# Tuning an antibody Fv against thiamine phosphate synthase

The surface covered by this antibody Fv consisted of two helical stretches and their neighboring loops on thiamine phosphate synthase from Alcaligenaceae. All structures and outcomes here were computed from models of the interface, and none was measured.

Target sequence: PAAWWREADGVHLRAADAAKLTARPELPAGALVGVSAHDNAQIIHARDLNADFAVLGPVLETPSHPGAPTLGWEGFVQGIHDAGIPVFALGGQSTQTVSQALRHGAHGIAGIRGVL

Starting design: VH: DVQLQESGPSLVKPSQTLSLTCSVTGDSITRGWWSWIRKFPGNRLEYMGYVSAKGRTYYNPSLKSRISITRDTSKNQYYLDLNSVTTEDTATYYCANGFGLYWGQGTLVTVSA VL: DIVLTQSPATLSVTPGNSVSLSCRASQSISQSLHWYQQKSHESPRLLIKYADILESGIPSRFRGRGRGTRFRLSINSVETEDFGMYFCQQSFSLPFTFGGGTKLEIK

Modelled complex:
């Protein structure tokens, strides 16, 4: 199971913050840029900002937001169309869902701390 | 202030290629992605495709590979070519940023013998 | 492709009254639904993005709401400048499809 955002120096942009940018933010050499996304258009935007990865969700229901709309795995597959960068699945993910995430094209899963 | 302006012929004969230019000012086409959208008579809109910041393209499968979107970054322009047109391709053609954040003025293209 | 169905096709209203326009998606698109206004002889203008975010420069009498498959655009106290066509669009999945439009006209 991948622990995506554990030891990298960089920035993680929420979808709204990424939307304000037209180019990759200026950061020290070697820094990574991650972007939170909720649909295909936001994934494409992250790609065009030259983000190193994106986190797409929520894929499955979480206890903290019961009943909230989710992408589901079909929505995840639709959301990564033409992504061009690694995309991690967020929302309801655990060691029990990793294989399912990988089968649907995720590079891994993410949690509230970006680690699993 | 980003502005987009379509240009090209307003009349094209069936079986020919419809070719349009979008001139962009106020931003570089090497940032974001740049789209073509058309509106048919009867108010139906169709997202045709895009060219991205790095030149990657997407084309709506409904166009059956008749579409090509290219660009010239030195002129800050991008282009639409639609091959083998029929009267059903008569529409107002718009260039747009992203999924539709900013739109050009639109240009009516009539396909007629 | 995701189908967006707008209703009603035509909505007649006296200026000063309020209206609500509907857009229904053939599958959940979360909040990836945008609203455009198009007046005669003009290009579409983005009013609301992501269901409920008002674009800069758009009057606050426009409000969007919805999530999943059902979305609404409300216009409080319609003004004469508001008459025209309204379209919804989804950005959830390529191709980014549009609804068929609602014509807002004077009663």
């Amino acid at each position: 199971p991948a622990a995506w955002w554990r030891e990298a120096d960089g920035v993680h942009l929420r979808a709204a913050d990424a939307a304000k940018l037209t180019a990759r933010p200026e950061l020290p050499a070697g820094a990574l840029v991650g972007v939170s996304a909720h649909d295909n258009a936001q994934i494409i935007h992250a790609r065009d900002l030259n983000a190193d990865f994106a986190v797409l969700g929520p894929v499955l229901e979480t206890p903290s937001h019961p009943g909230a709309p989710t992408l589901g795995w079909e929505g995840f597959v639709q959301g990564i169309h033409d992504a061009g960068i690694p995309v991690f699945a967020l929302g309801g993910q655990s060691t029990q869902t990793v294989s399912q995430a990988l089968r649907h094209g995720a590079h891994g899963i993410a949690g509230i701390r970006g680690v699993l | 202030d980003v502005q987009l302006q379509e240009s090209g012929p307003s009349l094209v004969k069936p079986s020919q290629t419809l070719s349009l230019t979008c001139s962009v000012t106020g931003d570089s086409i090497t940032r974001g992605w740049w789209s073509w959208i058309r509106k048919f008579p009867g108010n139906r809109l169709e997202y045709m495709g895009y060219v991205s910041a790095k030149g990657r393209t997407y084309y709506n499968p409904s166009l059956k590979s008749r579409i090509s979107i290219t660009r010239d970054t030195s002129k800050n322009q991008y282009y639409l070519d639609l091959n083998s047109v029929t009267t059903e391709d008569t529409a107002t053609y718009y260039c747009a940023n992203g999924f539709g954040l900013y739109w050009g003025q639109g240009t009516l293209v009539t396909v007629s013998a | 492709d995701i189908v967006l169905t707008q209703s009603p096709a035509t909505l007649s209203v006296t200026p000063g009254n309020s209206v609500s326009l509907s857009c229904r998606a053939s599958q959940s698109i979360s909040q990836s639904l945008h609203w455009y206004q198009q007046k005669s002889h003009e290009s579409p203008r983005l009013l609301i993005k992501y269901a409920d975010i008002l674009e800069s420069g758009i009057p606050s009498r426009f409000r969007g709401r919805g999530r999943g498959t059902r979305f609404r655009l409300s216009i409080n106290s319609v003004e004469t400048e508001d008459f025209g066509m309204y379209f919804c669009q989804q950005s959830f999945s390529l191709p980014f499809t549009f609804g068929g439009g609602t014509k807002l006209e004077i009663k």

Binder residues carry a VH or VL prefix, and the others belong to the target. Numbering is sequential along each chain.

At the start, VH lay over the helix bearing A41, I44, H45, R47 and D48, and reached T22 and D82 in nearby loops. VL covered D39 and N40 at the beginning of that helix, along with G75 and Q78 on the second.

## VH G32L/R56H

VH G32L/R56H was likely an improvement. In CDR-H1, the glycine had only grazed T22 and D48, whereas leucine rested against T22. In CDR-H2, arginine had formed a salt bridge with D82 but sat close to the positive R47. Histidine made little contact with either, giving up both the bridge and the repulsion.

Elsewhere, VH A53 gained a backbone hydrogen bond to D48, and VL F92 lost contact with Q78. Either change could have been responsible for the gain, and both entered the working design.

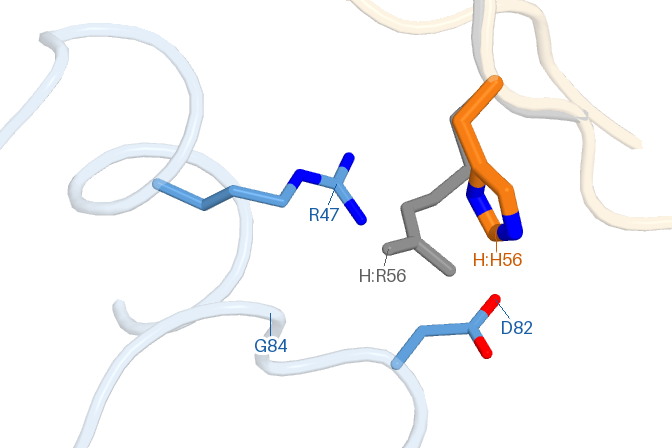
VH R56H near target R47 and D82, with the old side chain gray, the new one orange and target residues blue. Only one of the repeated predictions is pictured each time, with dashes for its possible hydrogen bonds; the description keeps to bonds found in a majority of the models.

## VL S93I

Predicted affinity for the VL S93I variant went down sharply. This CDR-L3 position touched Q78 with either side chain, but three neighbors lost contacts: VL F92 with G75, VL L94 with H81 and VL F96 with N40. The branched isoleucine may have unseated the loop. Serine stayed.

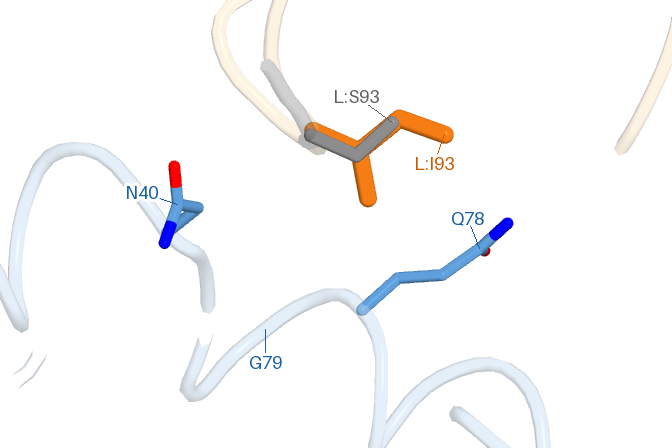
VL S93I with target N40, Q78 and G79.

## VH W33Y

The short version for VH W33Y: better predicted binding. The CDR-H1 tryptophan had lain against A41, I44 and D48. Tyrosine kept only I44, while VL L94 gained a backbone hydrogen bond to N40. The local contacts did not explain the gain, though a smaller ring may have let the interface settle differently. Tyrosine was carried forward.

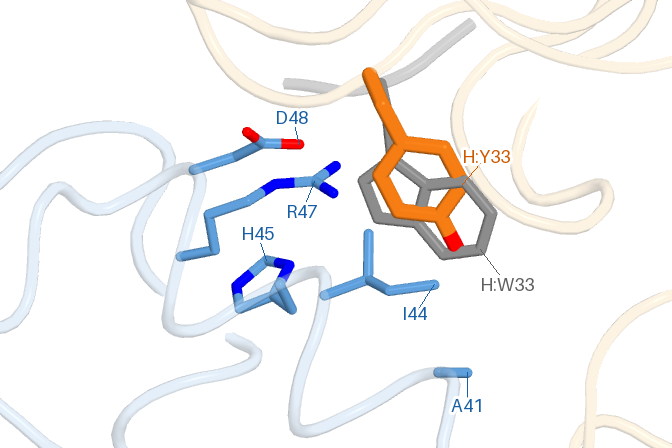
VH W33Y with target A41, I44, H45 and D48.

## VL S91P

VL S91P was likely a setback. This CDR-L3 serine had made a hydrogen bond to D39 and another, backbone to backbone, with A41. Proline, which has no hydroxyl, kept only the second. VH L32 and VH Y33 picked up contacts with D48, but VH H56 came away from D82 and VH F99 from A41. Losing the D39 bond plausibly contributed, and the change was dropped.

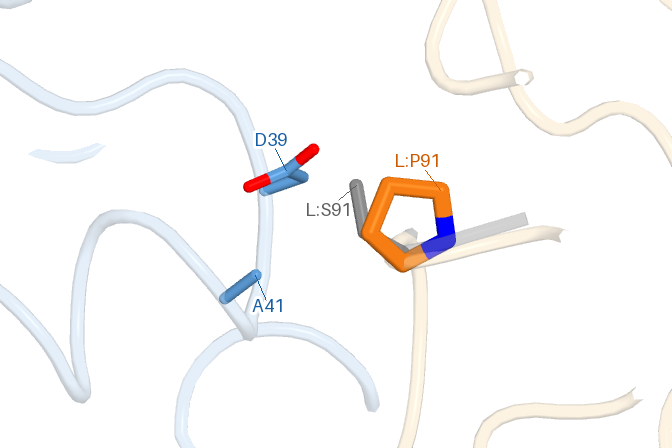
VL S91P with target D39 and A41.

## VH L32F/VL S91D

Predicted affinity for VH L32F/VL S91D fell steeply, and the Fv could not be placed reliably. In the working design, VH L32 touched T22 and H45, and VL S91 bonded to D39. Aspartate would have put a negative charge beside that carboxylate, and phenylalanine may have been too bulky for the leucine's place. Their effects could not be separated, and neither was kept.

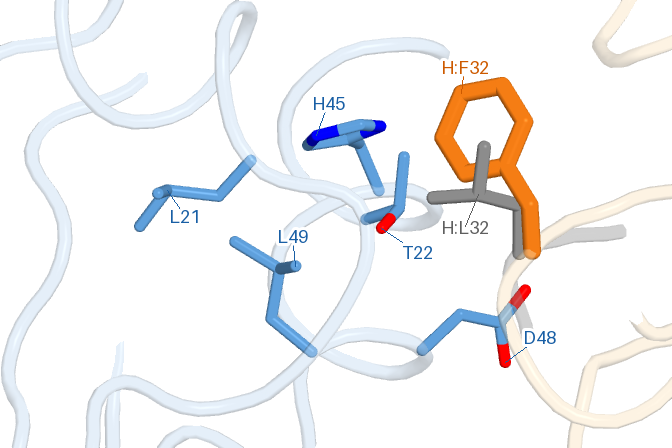
VH L32F, laid onto the earlier design's pose, near target T22, H45, D48 and L49.

## VL S91Y

The short version for VL S91Y: much worse predicted binding. The Fv adopted a different pose, with tyrosine against V77 and the serine's bonds to D39 and A41 gone. The original site probably had no room for an aromatic ring, even one bearing a hydroxyl. The working design stood.

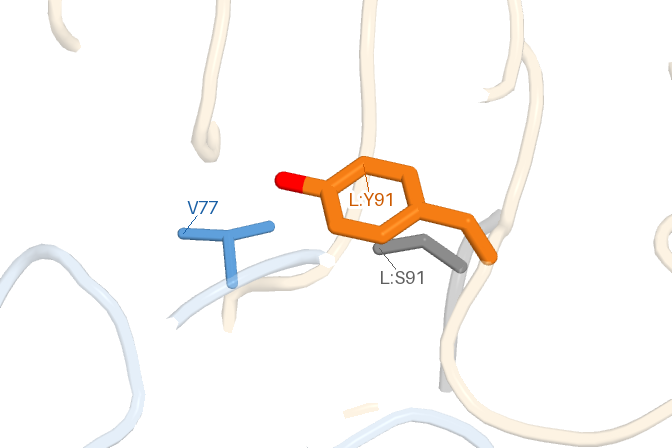
VL S91Y beside target V77, with the old binder laid onto the new pose.

## VH F99M/VL F96I

VH F99M/VL F96I was likely a major setback. The two phenylalanines, in CDR-H3 and CDR-L3, had both pressed against A41, and their replacements gave no dependable model of the complex. Flat rings may have enclosed the small alanine better than aliphatic chains could, although the pair did not reveal which ring mattered. Both phenylalanines were retained.

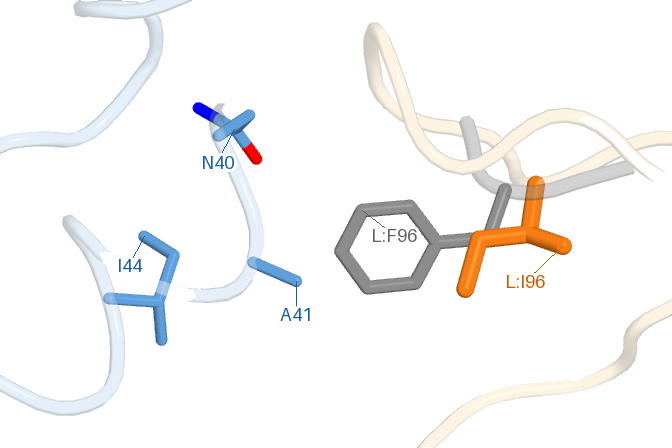
VL F96I with target N40, A41 and I44.

## VH L32G/VL S93I

Predicted affinity for VH L32G/VL S93I dropped far below that of the working design, and the binding geometry was uncertain. Glycine removed the side chain that had met T22 and H45. Isoleucine replaced a serine that by now hydrogen-bonded to the Q78 backbone. Since VL S93I had already fared badly alone, the glycine's share was unclear. Both changes were discarded.

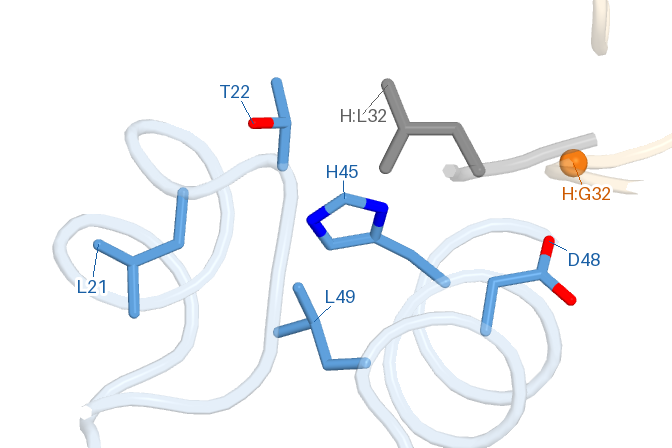
VH L32G with target T22, H45, D48 and L49.

## VH L32Q

VH L32Q was likely a large step backward. Glutamine still reached T22 but lost the leucine's contact with H45. The two side chains are similar in size, which suggested that this spot preferred a nonpolar surface to an amide, though one lost contact hardly explained so large a drop. Leucine stayed.

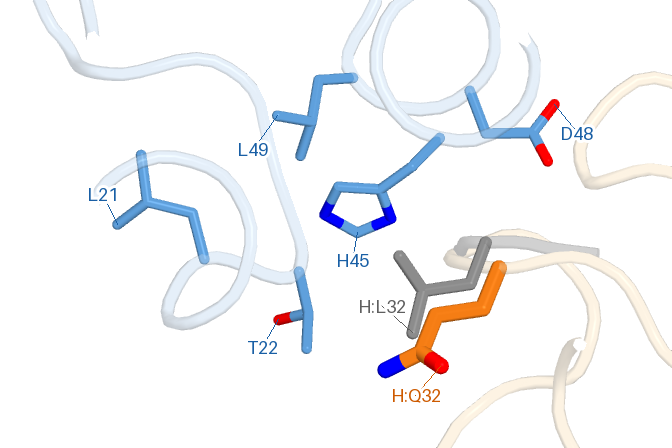
VH L32Q with target T22, H45, D48 and L49.

## VL F92I

The short version for VL F92I: binding was predicted to be far weaker. The CDR-L3 phenylalanine had spread across L71, G75 and Q78 while its backbone bonded to that of N40. No trustworthy pose emerged with isoleucine, which was perhaps too short to span that patch. The ring was kept.

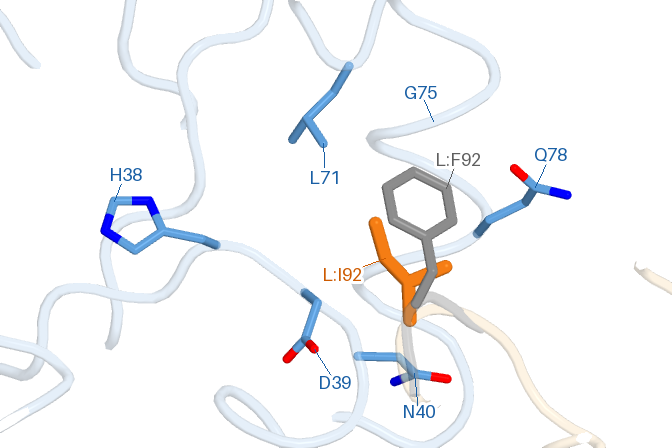
VL F92I, laid onto the earlier design's pose, near target N40, L71, G75 and Q78.

## VL S32N

VL S32N was likely a serious setback. This CDR-L1 serine had sat directly against D39 and hydrogen-bonded to it. Asparagine can also donate a hydrogen bond, but its longer reach may not have suited such close quarters. The model left its contacts unresolved, and the change was set aside.

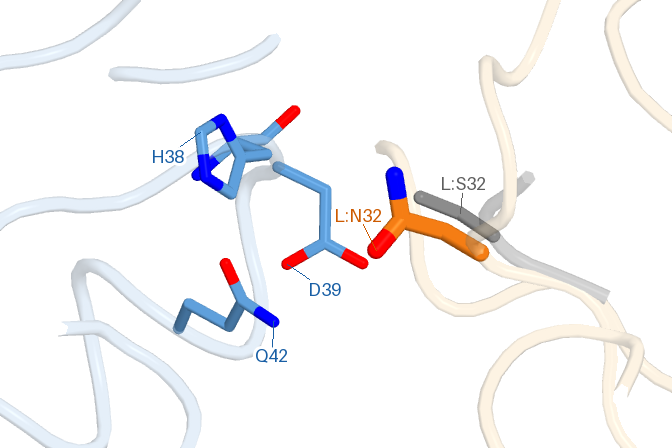
VL S32N, laid onto the earlier design's pose, near target H38, D39 and Q42.

## VL S32Y

Predicted affinity for the VL S32Y variant plunged, again without a credible placement. Tyrosine offered a hydroxyl, but much farther from the backbone than the one that had bonded to D39. Together with the asparagine result, this pointed to a size limit, and serine remained.

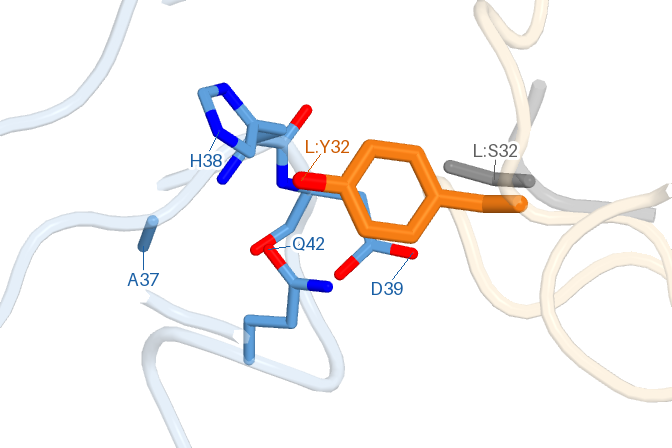
VL S32Y, laid onto the earlier design's pose, near target H38, D39 and Q42.

## VH Y50H/VL S91E

The short version for VH Y50H/VL S91E: much poorer predicted binding, with no well-defined complex. The CDR-H2 tyrosine had leaned on I44 and R47 and hydrogen-bonded to R47 and D82, a span that histidine might not cover. Glutamate would have brought bulk and like charge to the serine's place beside D39. Either could have done the damage, and neither was adopted.

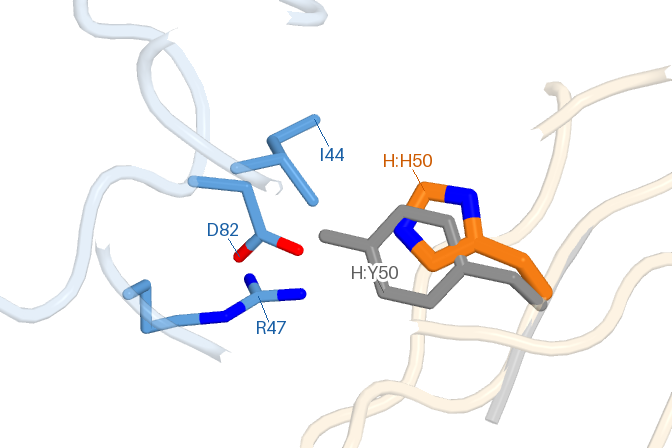
VH Y50H, laid onto the earlier design's pose, near target I44, R47 and D82.

## VH S52N

VH S52N was likely an improvement. The CDR-H2 serine had only brushed R47 and D48, whereas asparagine lay against D48 and hydrogen-bonded to it. Here the extra length apparently closed a gap. VH A53 lost its packing against D48, but VH L32 reached L49 and VL L94 gained a backbone hydrogen bond to H81. Asparagine joined the working design.

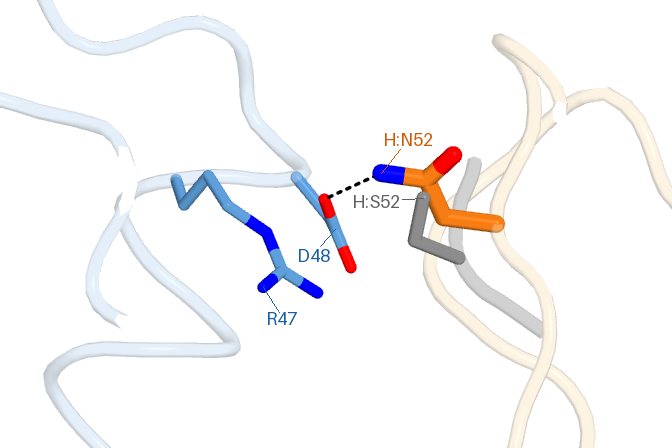
VH S52N with target R47 and D48.

## VL Y50F

Predicted affinity for the VL Y50F variant went down heavily. The CDR-L2 tyrosine had rested on D39 and Q42 and hydrogen-bonded to D39. Phenylalanine lacks only the hydroxyl, yet no convincing pose was found, suggesting that this bond was important. Tyrosine stayed.

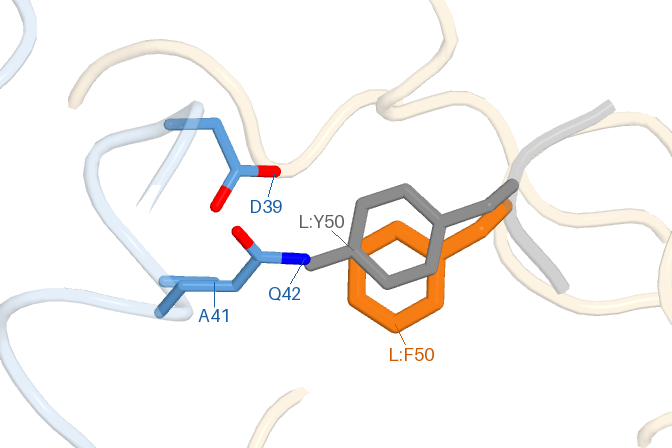
VL Y50F, laid onto the earlier design's pose, near target D39, A41 and Q42.

## The final design and what the target wanted

The best design carried VH G32L/W33Y/S52N/R56H, with VL unchanged. It was predicted to bind far better than the start, and its interface was modelled with confidence.

Final design: VH: DVQLQESGPSLVKPSQTLSLTCSVTGDSITRLYWSWIRKFPGNRLEYMGYVNAKGHTYYNPSLKSRISITRDTSKNQYYLDLNSVTTEDTATYYCANGFGLYWGQGTLVTVSA VL: DIVLTQSPATLSVTPGNSVSLSCRASQSISQSLHWYQQKSHESPRLLIKYADILESGIPSRFRGRGRGTRFRLSINSVETEDFGMYFCQQSFSLPFTFGGGTKLEIK

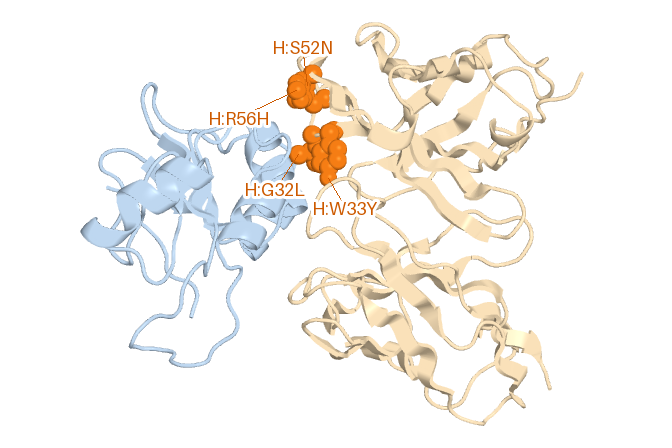
The final complex, with the target pale blue, the binder pale orange and side chains that differ from the start as orange spheres.

The predictions favored hydroxyls around D39, supplied by small serines at VL 32 and 91 and tyrosine at VL 50. Nearby they favored phenylalanine at VL 92 over L71 and G75, serine at VL 93 beside Q78, and keeping the aromatic pair VH F99 and VL F96 against A41. Every variant that added bulk or negative charge beside D39, or removed a hydroxyl there, fared worse, as did those placing isoleucine in CDR-L3.

The predicted gains lay in VH: nonpolar leucine rather than glutamine at 32 against T22 and H45, tyrosine rather than tryptophan at 33 over I44, and asparagine at 52 to reach D48. VH Y50 and VH H56 both hydrogen-bonded to D82 in the final model, although neither was tested alone. Overall, the predictions favored extending side chains that fell just short of the target and avoiding disturbance of the close network around D39.